# Reshaping a minibinder, swap by swap

Our target was a DUF3467 domain-containing protein from Myxococcia.

Target sequence: MSDERSKTVQIQVDLDPETAQGMYVNMAMVNHTDGEFTIDFIYVQPQAPKAKVRARIISSPRHTKRLLVALADAVEKFERKHGPITLDESAPSGHILN

Starting minibinder: NSLFSENATPVLLAEPDGESEEMLEAFLAVLAYFYEEVAEHRAESSGEARENFEDQLRQLERDASAFERALARKRRARQ

Folding the sequences together gives this model.
């Protein structure tokens, strides 16, 4: 048999069923030190009101900046296809910017 | 590694007018709790750290005001 058959590249990315379900969050906290960023994804539940940190993501400053650029690119592509994402501007500002 | 620090940036992902009345009440309770925690940290801080906590408190007040107004609008629309 010749070597002309196409090579198969085997890439394994495991996505457990529990992880594939994802998690709903409605709040976040972005924090940093000199060496790392911490992004806490929080769920605020309506009853007996409680805020639970559902995921804590820790990343280096360089990796965090790379993620920021990728998110901006993804949002831009989305807006080109679907029009601008409008955020709620009808009330006094409740959005936190740093 | 606390949730509350001078370098923290709280992000409300939910839009006030997009939430149910029950969720708005829950967010207001959480914002009040966050306000008290940040105020405690500010009281123990000085210099730039204190200024950063004060900025956080102002933002939490703005968020609470926006959610309070959205709640009032929802309650009025229910009549």
């Amino acid at each position: 048999m010749s070597d002309e058959r196409s090579k198969t590249v085997q890439i394994q990315v495991d996505l457990d069923p529990e992880t594939a379900q994802g998690m709903y969050v409605n709040m976040a906290m972005v924090n940093h030190t000199d060496g790392e960023f911490t992004i806490d994804f929080i769920y605020v539940q309506p009853q007996a009101p409680k805020a639970k940190v559902r995921a804590r993501i820790i990343s280096s400053p360089r990796h965090t900046k790379r993620l920021l650029v990728a998110l901006a690119d993804a949002v831009e592509k989305f807006e080109r296809k679907h029009g601008p994402i409008t955020l709620d501007e009808s009330a006094p500002s409740g959005h936190i910017l740093n | 590694n606390s949730l509350f620090s001078e370098n923290a940036t709280p992000v409300l992902l939910a839009e006030p007018d997009g939430e149910s009345e029950e969720m708005l009440e829950a967010f207001l309770a959480v914002l009040a709790y966050f306000y008290e925690e940040v105020a405690e940290h500010r009281a123990e801080s000085s210099g730039e750290a204190r200024e950063n906590f004060e900025d956080q408190l102002r933002q939490l007040e703005r968020d609470a005001s926006a959610f309070e107004r959205a709640l009032a609008r929802k309650r009025r629309a229910r009549q």

Every structure and binding effect here, however plausible, was computed rather than measured.

## 1. N7H/P16K/M23R/A26M

Here N7H/P16K/M23R/A26M lowered predicted binding, so the starting sequence remained the current lead. The binder's K16 and R23 gained hydrogen bonds to target D88 and V44, and its M26 spread across the target's P46 loop. But binder position 7 lost its hydrogen bond to the backbone of target H32, and binder A29 left target P49. Perhaps those losses outweighed the gains.

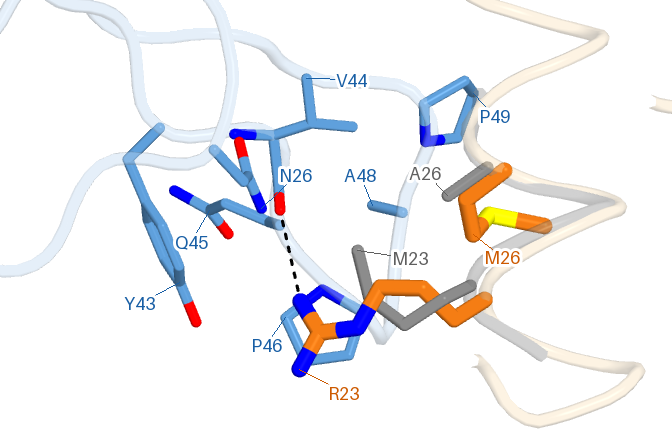
A26M and M23R near target V44, P46 and P49, with old side chains gray, new ones orange and target residues blue. Throughout, dashed lines are the polar contacts of just the one model drawn; some don't hold up in repeat predictions, and the text doesn't count them.

## 2. F27H/V30D/R62E/R73N

For F27H/V30D/R62E/R73N, the predicted outcome was a loss of affinity. In the binder's first helix, H27 kept the old contacts, but D30 hardly reached target V44 and A51, where valine had nestled. A charge facing that nonpolar patch was my main suspect among the four swaps.

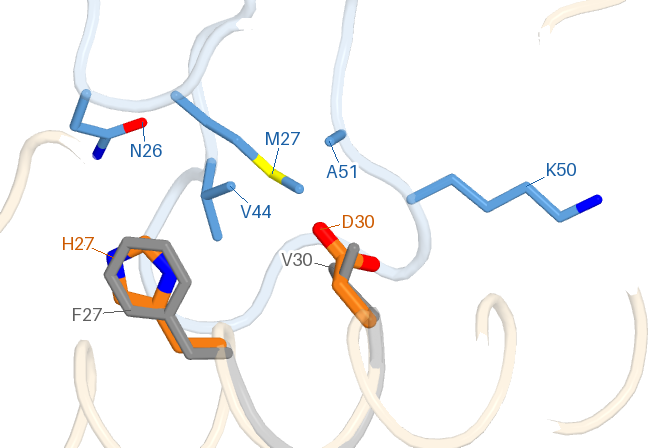
V30D and F27H beside target N26, V44 and A51.

## 3. A8R

It would seem that A8R left predicted affinity for the target lower. This alanine, in the binder's opening loop, had rested against target M29. With arginine, the binder could not be placed reliably, so we could only infer that a long, charged side chain suited that greasy neighbor poorly.

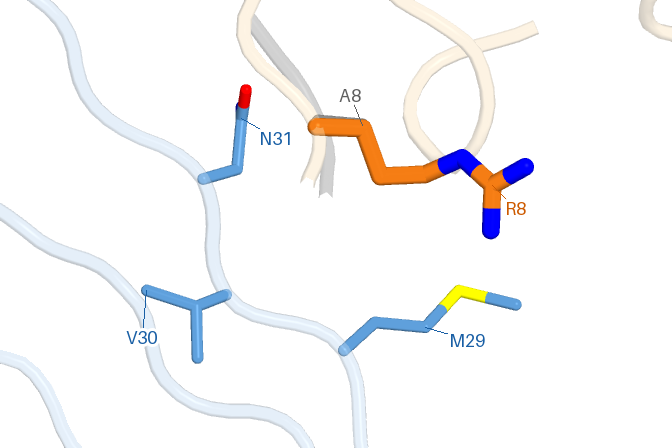
A8R with target M29, V30 and N31.

## 4. F4L/A8D

For F4L/A8D, the computed binding outlook was likely negative. Both original loop residues had leaned on target M29, and again no dependable bound arrangement emerged. Position 8 seemed to dislike either charge, though F4L may have shared the blame.

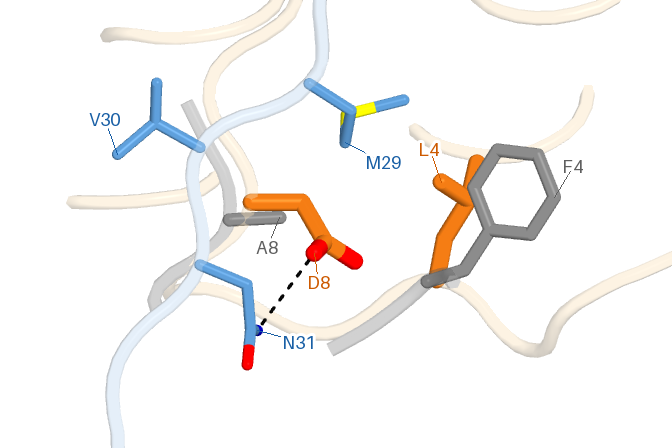
A8D and F4L near target M29, V30 and N31.

## 5. P10Y

Modeling suggested that, upon P10Y, the binder gained affinity for the target. Position 10 lay in the binder strand that paired with a target strand, and both residues touched target M29. Tyrosine plausibly helped because aromatic rings sit well against methionine, and it fits a strand better than proline does. This became the current lead.

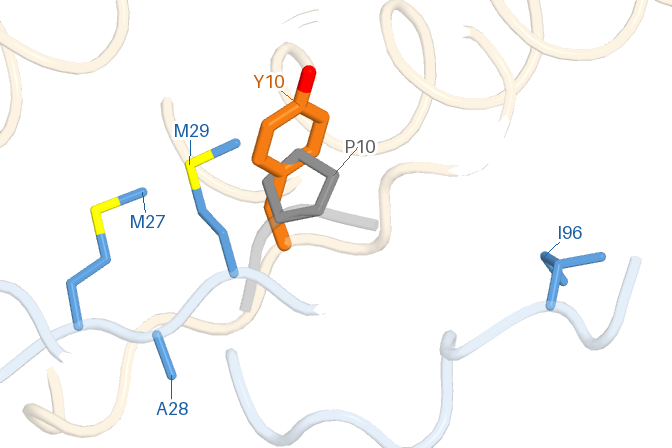
P10Y alongside target M27, A28 and M29.

## 6. F4D/A8I/M23Q/A32S

Here F4D/A8I/M23Q/A32S raised predicted binding, and all four swaps were carried forward. Binder I8 settled against target M29 and N31, which alanine had only grazed in design 5. In the first helix, Q23 kept the contact with target P46 and added a hydrogen bond to the backbone of target V44. Binder positions 4 and 32 had no lasting contacts before or after, making I8 and Q23 the likelier contributors, though neither was tested alone.

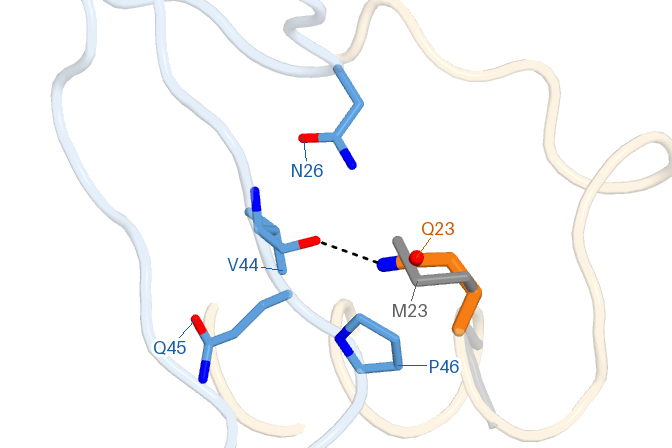
M23Q next to target V44, Q45 and P46.

## 7. N7P/E15D/P16Y/F27Y

For N7P/E15D/P16Y/F27Y, the predicted outcome was a large loss of affinity. There was no trustworthy complex to inspect. In the current lead, N7 hydrogen-bonded to target H32, and F27 lay against target N26 and V44. Proline, which cannot donate a hydrogen bond, might have disrupted the first site, and tyrosine's hydroxyl might have crowded the second. The two loop swaps near target D88 could also have mattered.

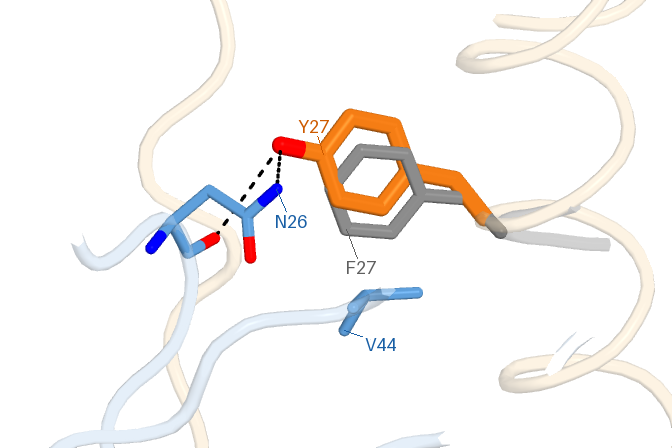
F27Y with target N26 and V44.

## 8. I8A/Y10P/S46E/D63Y

It would seem that I8A/Y10P/S46E/D63Y left modeled affinity lower. Notice that two swaps restored starting residues. Binder A8 still touched target M29 and N31, even adding a hydrogen bond, but P10 lacked tyrosine's reach to target M27. In the second helix, Y63 gained contact with target S90, while binder E46 stayed off the interface. Given design 5, losing Y10 probably hurt.

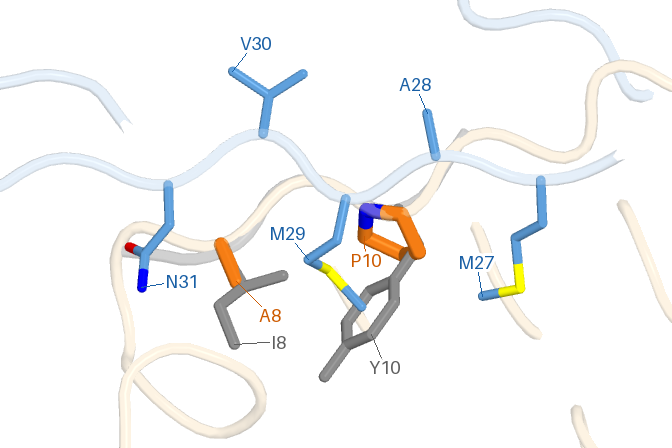
I8A and Y10P beside target M27, M29 and N31.

## 9. E19D

For E19D, the computed binding outlook was likely very negative. This binder loop residue had only brushed target Y24, and the shorter aspartate made no stable contact. That alone hardly explained so large a drop. But binder A14 also lost its backbone hydrogen bond with target N26, suggesting that the loop had shifted and frayed the strand pairing.

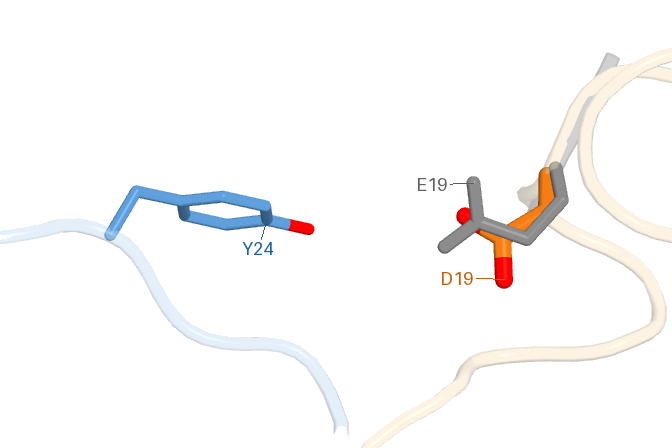
E19D and target Y24.

## 10. N7D

Modeling suggested that, upon N7D, the binder lost much of its affinity. Aspartate still lay against target H32, now bonding backbone to backbone, while binder L3 and V11 lost their packing against target M29 and A28. Unlike asparagine, aspartate has no side-chain hydrogen bond donor, and that, or its charge, may have unsettled this stretch.

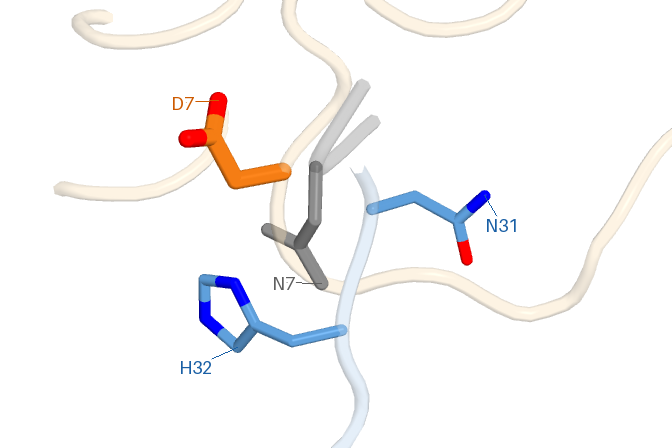
N7D near target N31 and H32.

## 11. T9V/D63Y

Here T9V/D63Y raised predicted binding, and the design became the current lead. Binder V9 preserved the backbone pairing with target V30, as you might expect of a good strand former. Binder Y63 rested on target S90, which aspartate had scarcely reached, and neighboring R62 gained a hydrogen bond to that serine's backbone. D63Y had also appeared in design 8, which fared worse, and neither swap could be credited alone.

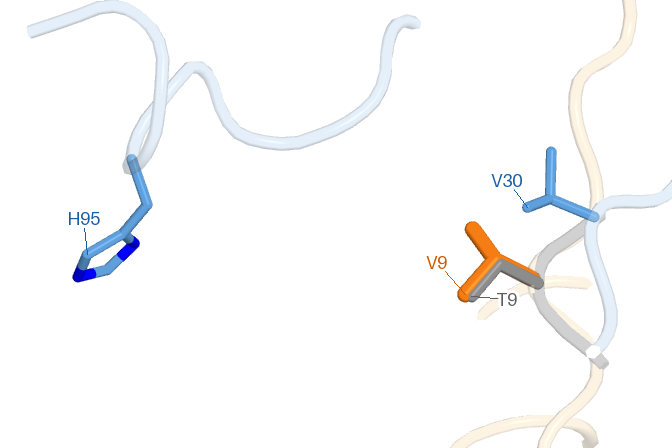
T9V with target V30 and H95.

## 12. A14V/A26G

For A14V/A26G, the predicted outcome was a loss of affinity. Binder V14 touched target N26 but lacked alanine's backbone hydrogen bond. In the first helix, G26 nearly lost target P46, while Q23 lost its bond to target V44 and A29 its contact with target P49. Glycine removes a methyl group and tends to loosen helices, so either swap could have contributed.

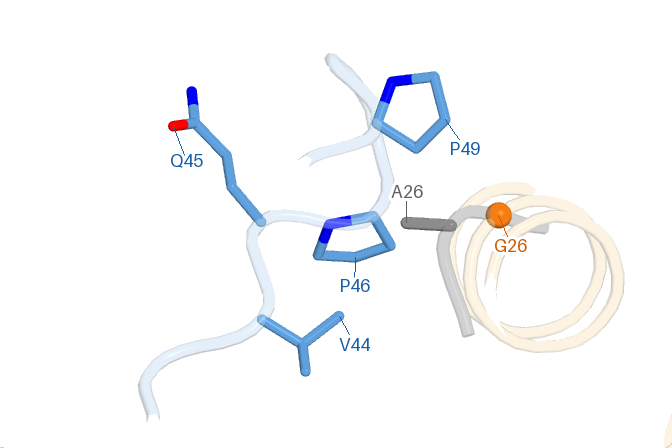
A26G beside target V44, P46 and P49.

## 13. F67L

It would seem that F67L left predicted affinity about where it was, and the current lead stayed. Neither residue at this second-helix position steadily engaged the target. Elsewhere, the opening loop lost hydrogen bonds and the packing around target M27 rearranged, with no clear net effect.

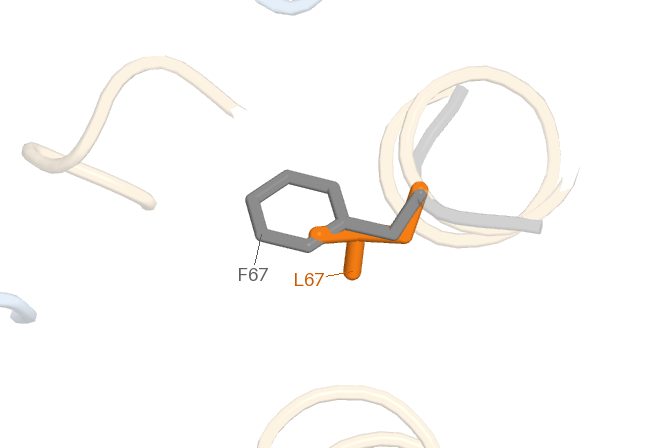
F67L, with no target residue near enough to draw.

## 14. D4A/P16K

For D4A/P16K, the computed binding outlook was likely strongly negative. Binder position 4 remained out of steady contact. K16 gained a backbone hydrogen bond to target D88, as in design 1, while binder R62 lost its bond to target S90. The contacts did not explain the size of the drop; perhaps proline's stiffness had been holding the loop in shape.

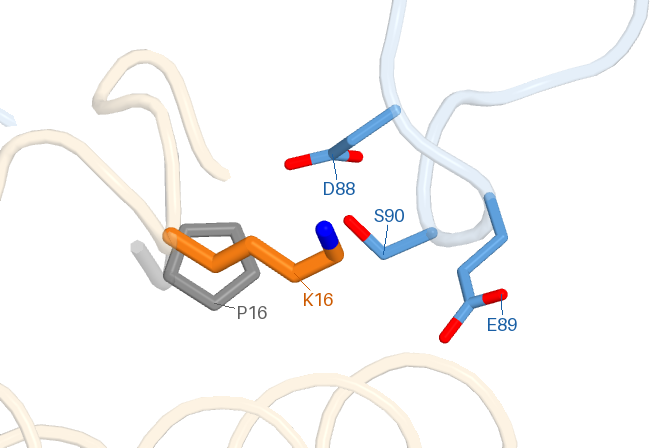
P16K near target D88, E89 and S90.

## 15. L3F/L12Y/L13H/A29G

Modeling suggested that, upon L3F/L12Y/L13H/A29G, the binder lost a great deal of affinity. At the end of its strand, L12 and L13 had both covered target M27, and neither replacement did. Binder positions 13 and 14 also lost their backbone bonds to target N26, and G29 barely reached target P49. More polar side chains may have peeled the strand's end away.

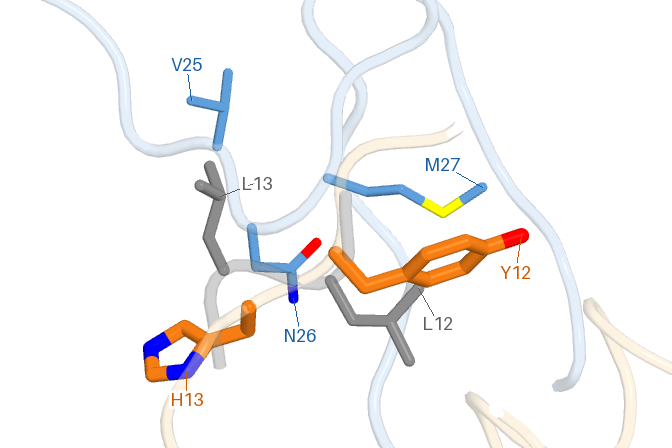
L13H and L12Y alongside target V25, N26 and M27.

## 16. V11I/P16Y/F27M/R62Y

Here V11I/P16Y/F27M/R62Y sharply lowered predicted binding. Binder I11 behaved like valine, but M27 lost the phenylalanine's contact with target N26. Binder Y16 moved from target D88 to E89, and Y62 traded a hydrogen bond with target S90 for packing on target E89 and P92. Binder A14 again lost its backbone bond. The new contacts apparently could not make up for the old.

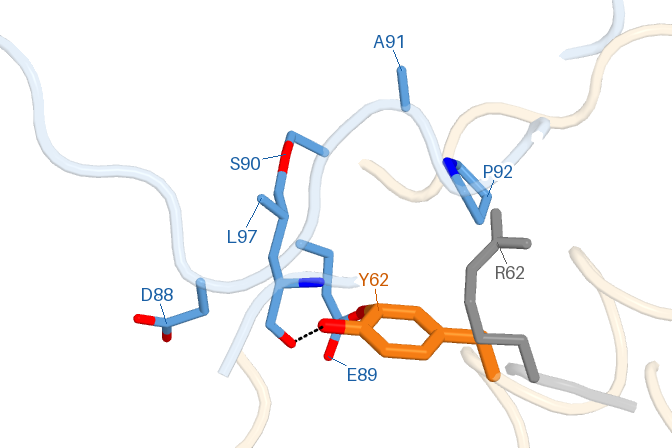
R62Y with target E89, S90 and P92.

## What the target asked of a binder

The best overall was design 11, carrying F4D/A8I/T9V/P10Y/M23Q/A32S/D63Y. It was predicted to bind far better than the start, with a confidently modeled interface.

Final sequence: NSLDSENIVYVLLAEPDGESEEQLEAFLAVLSYFYEEVAEHRAESSGEARENFEDQLRQLERYASAFERALARKRRARQ

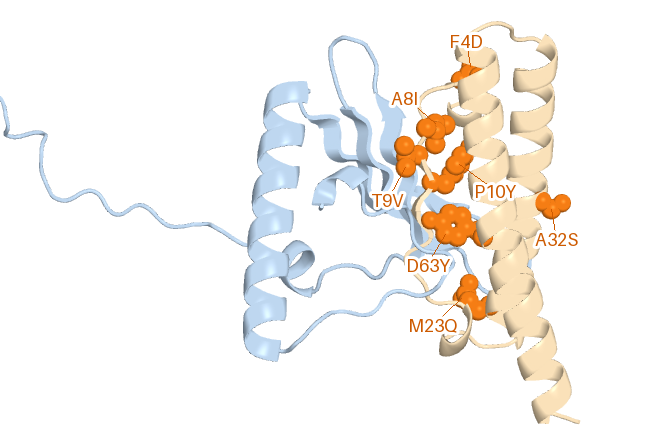
The whole final complex, with the target pale blue, the binder pale orange and side chains that differ from the start as orange spheres.

So what did the predictions favor? First, a binder backbone paired with target V30, A28 and N26 through positions 9, 11, 13 and 14. Around it, they favored nonpolar or aromatic cover for target M27 and M29, from binder I8, Y10, L12 and L13, with asparagine at binder position 7 to meet target H32.

Second, they favored a helix against target V44, P46 and P49, offering a hydrogen bond donor at binder position 23, alanines at 26 and 29, and hydrophobic F27 and V30. From the other helix, R62 and Y63 met target S90.

Finally, they disfavored charges at binder positions 8 and 30, aspartate at 7 and 19, glycines on the first helix's contact face, and replacing binder P16, although much of that evidence came from combined swaps. Every design seen to lose the backbone bond between binder A14 and target N26 was predicted to bind worse, whatever it gained elsewhere.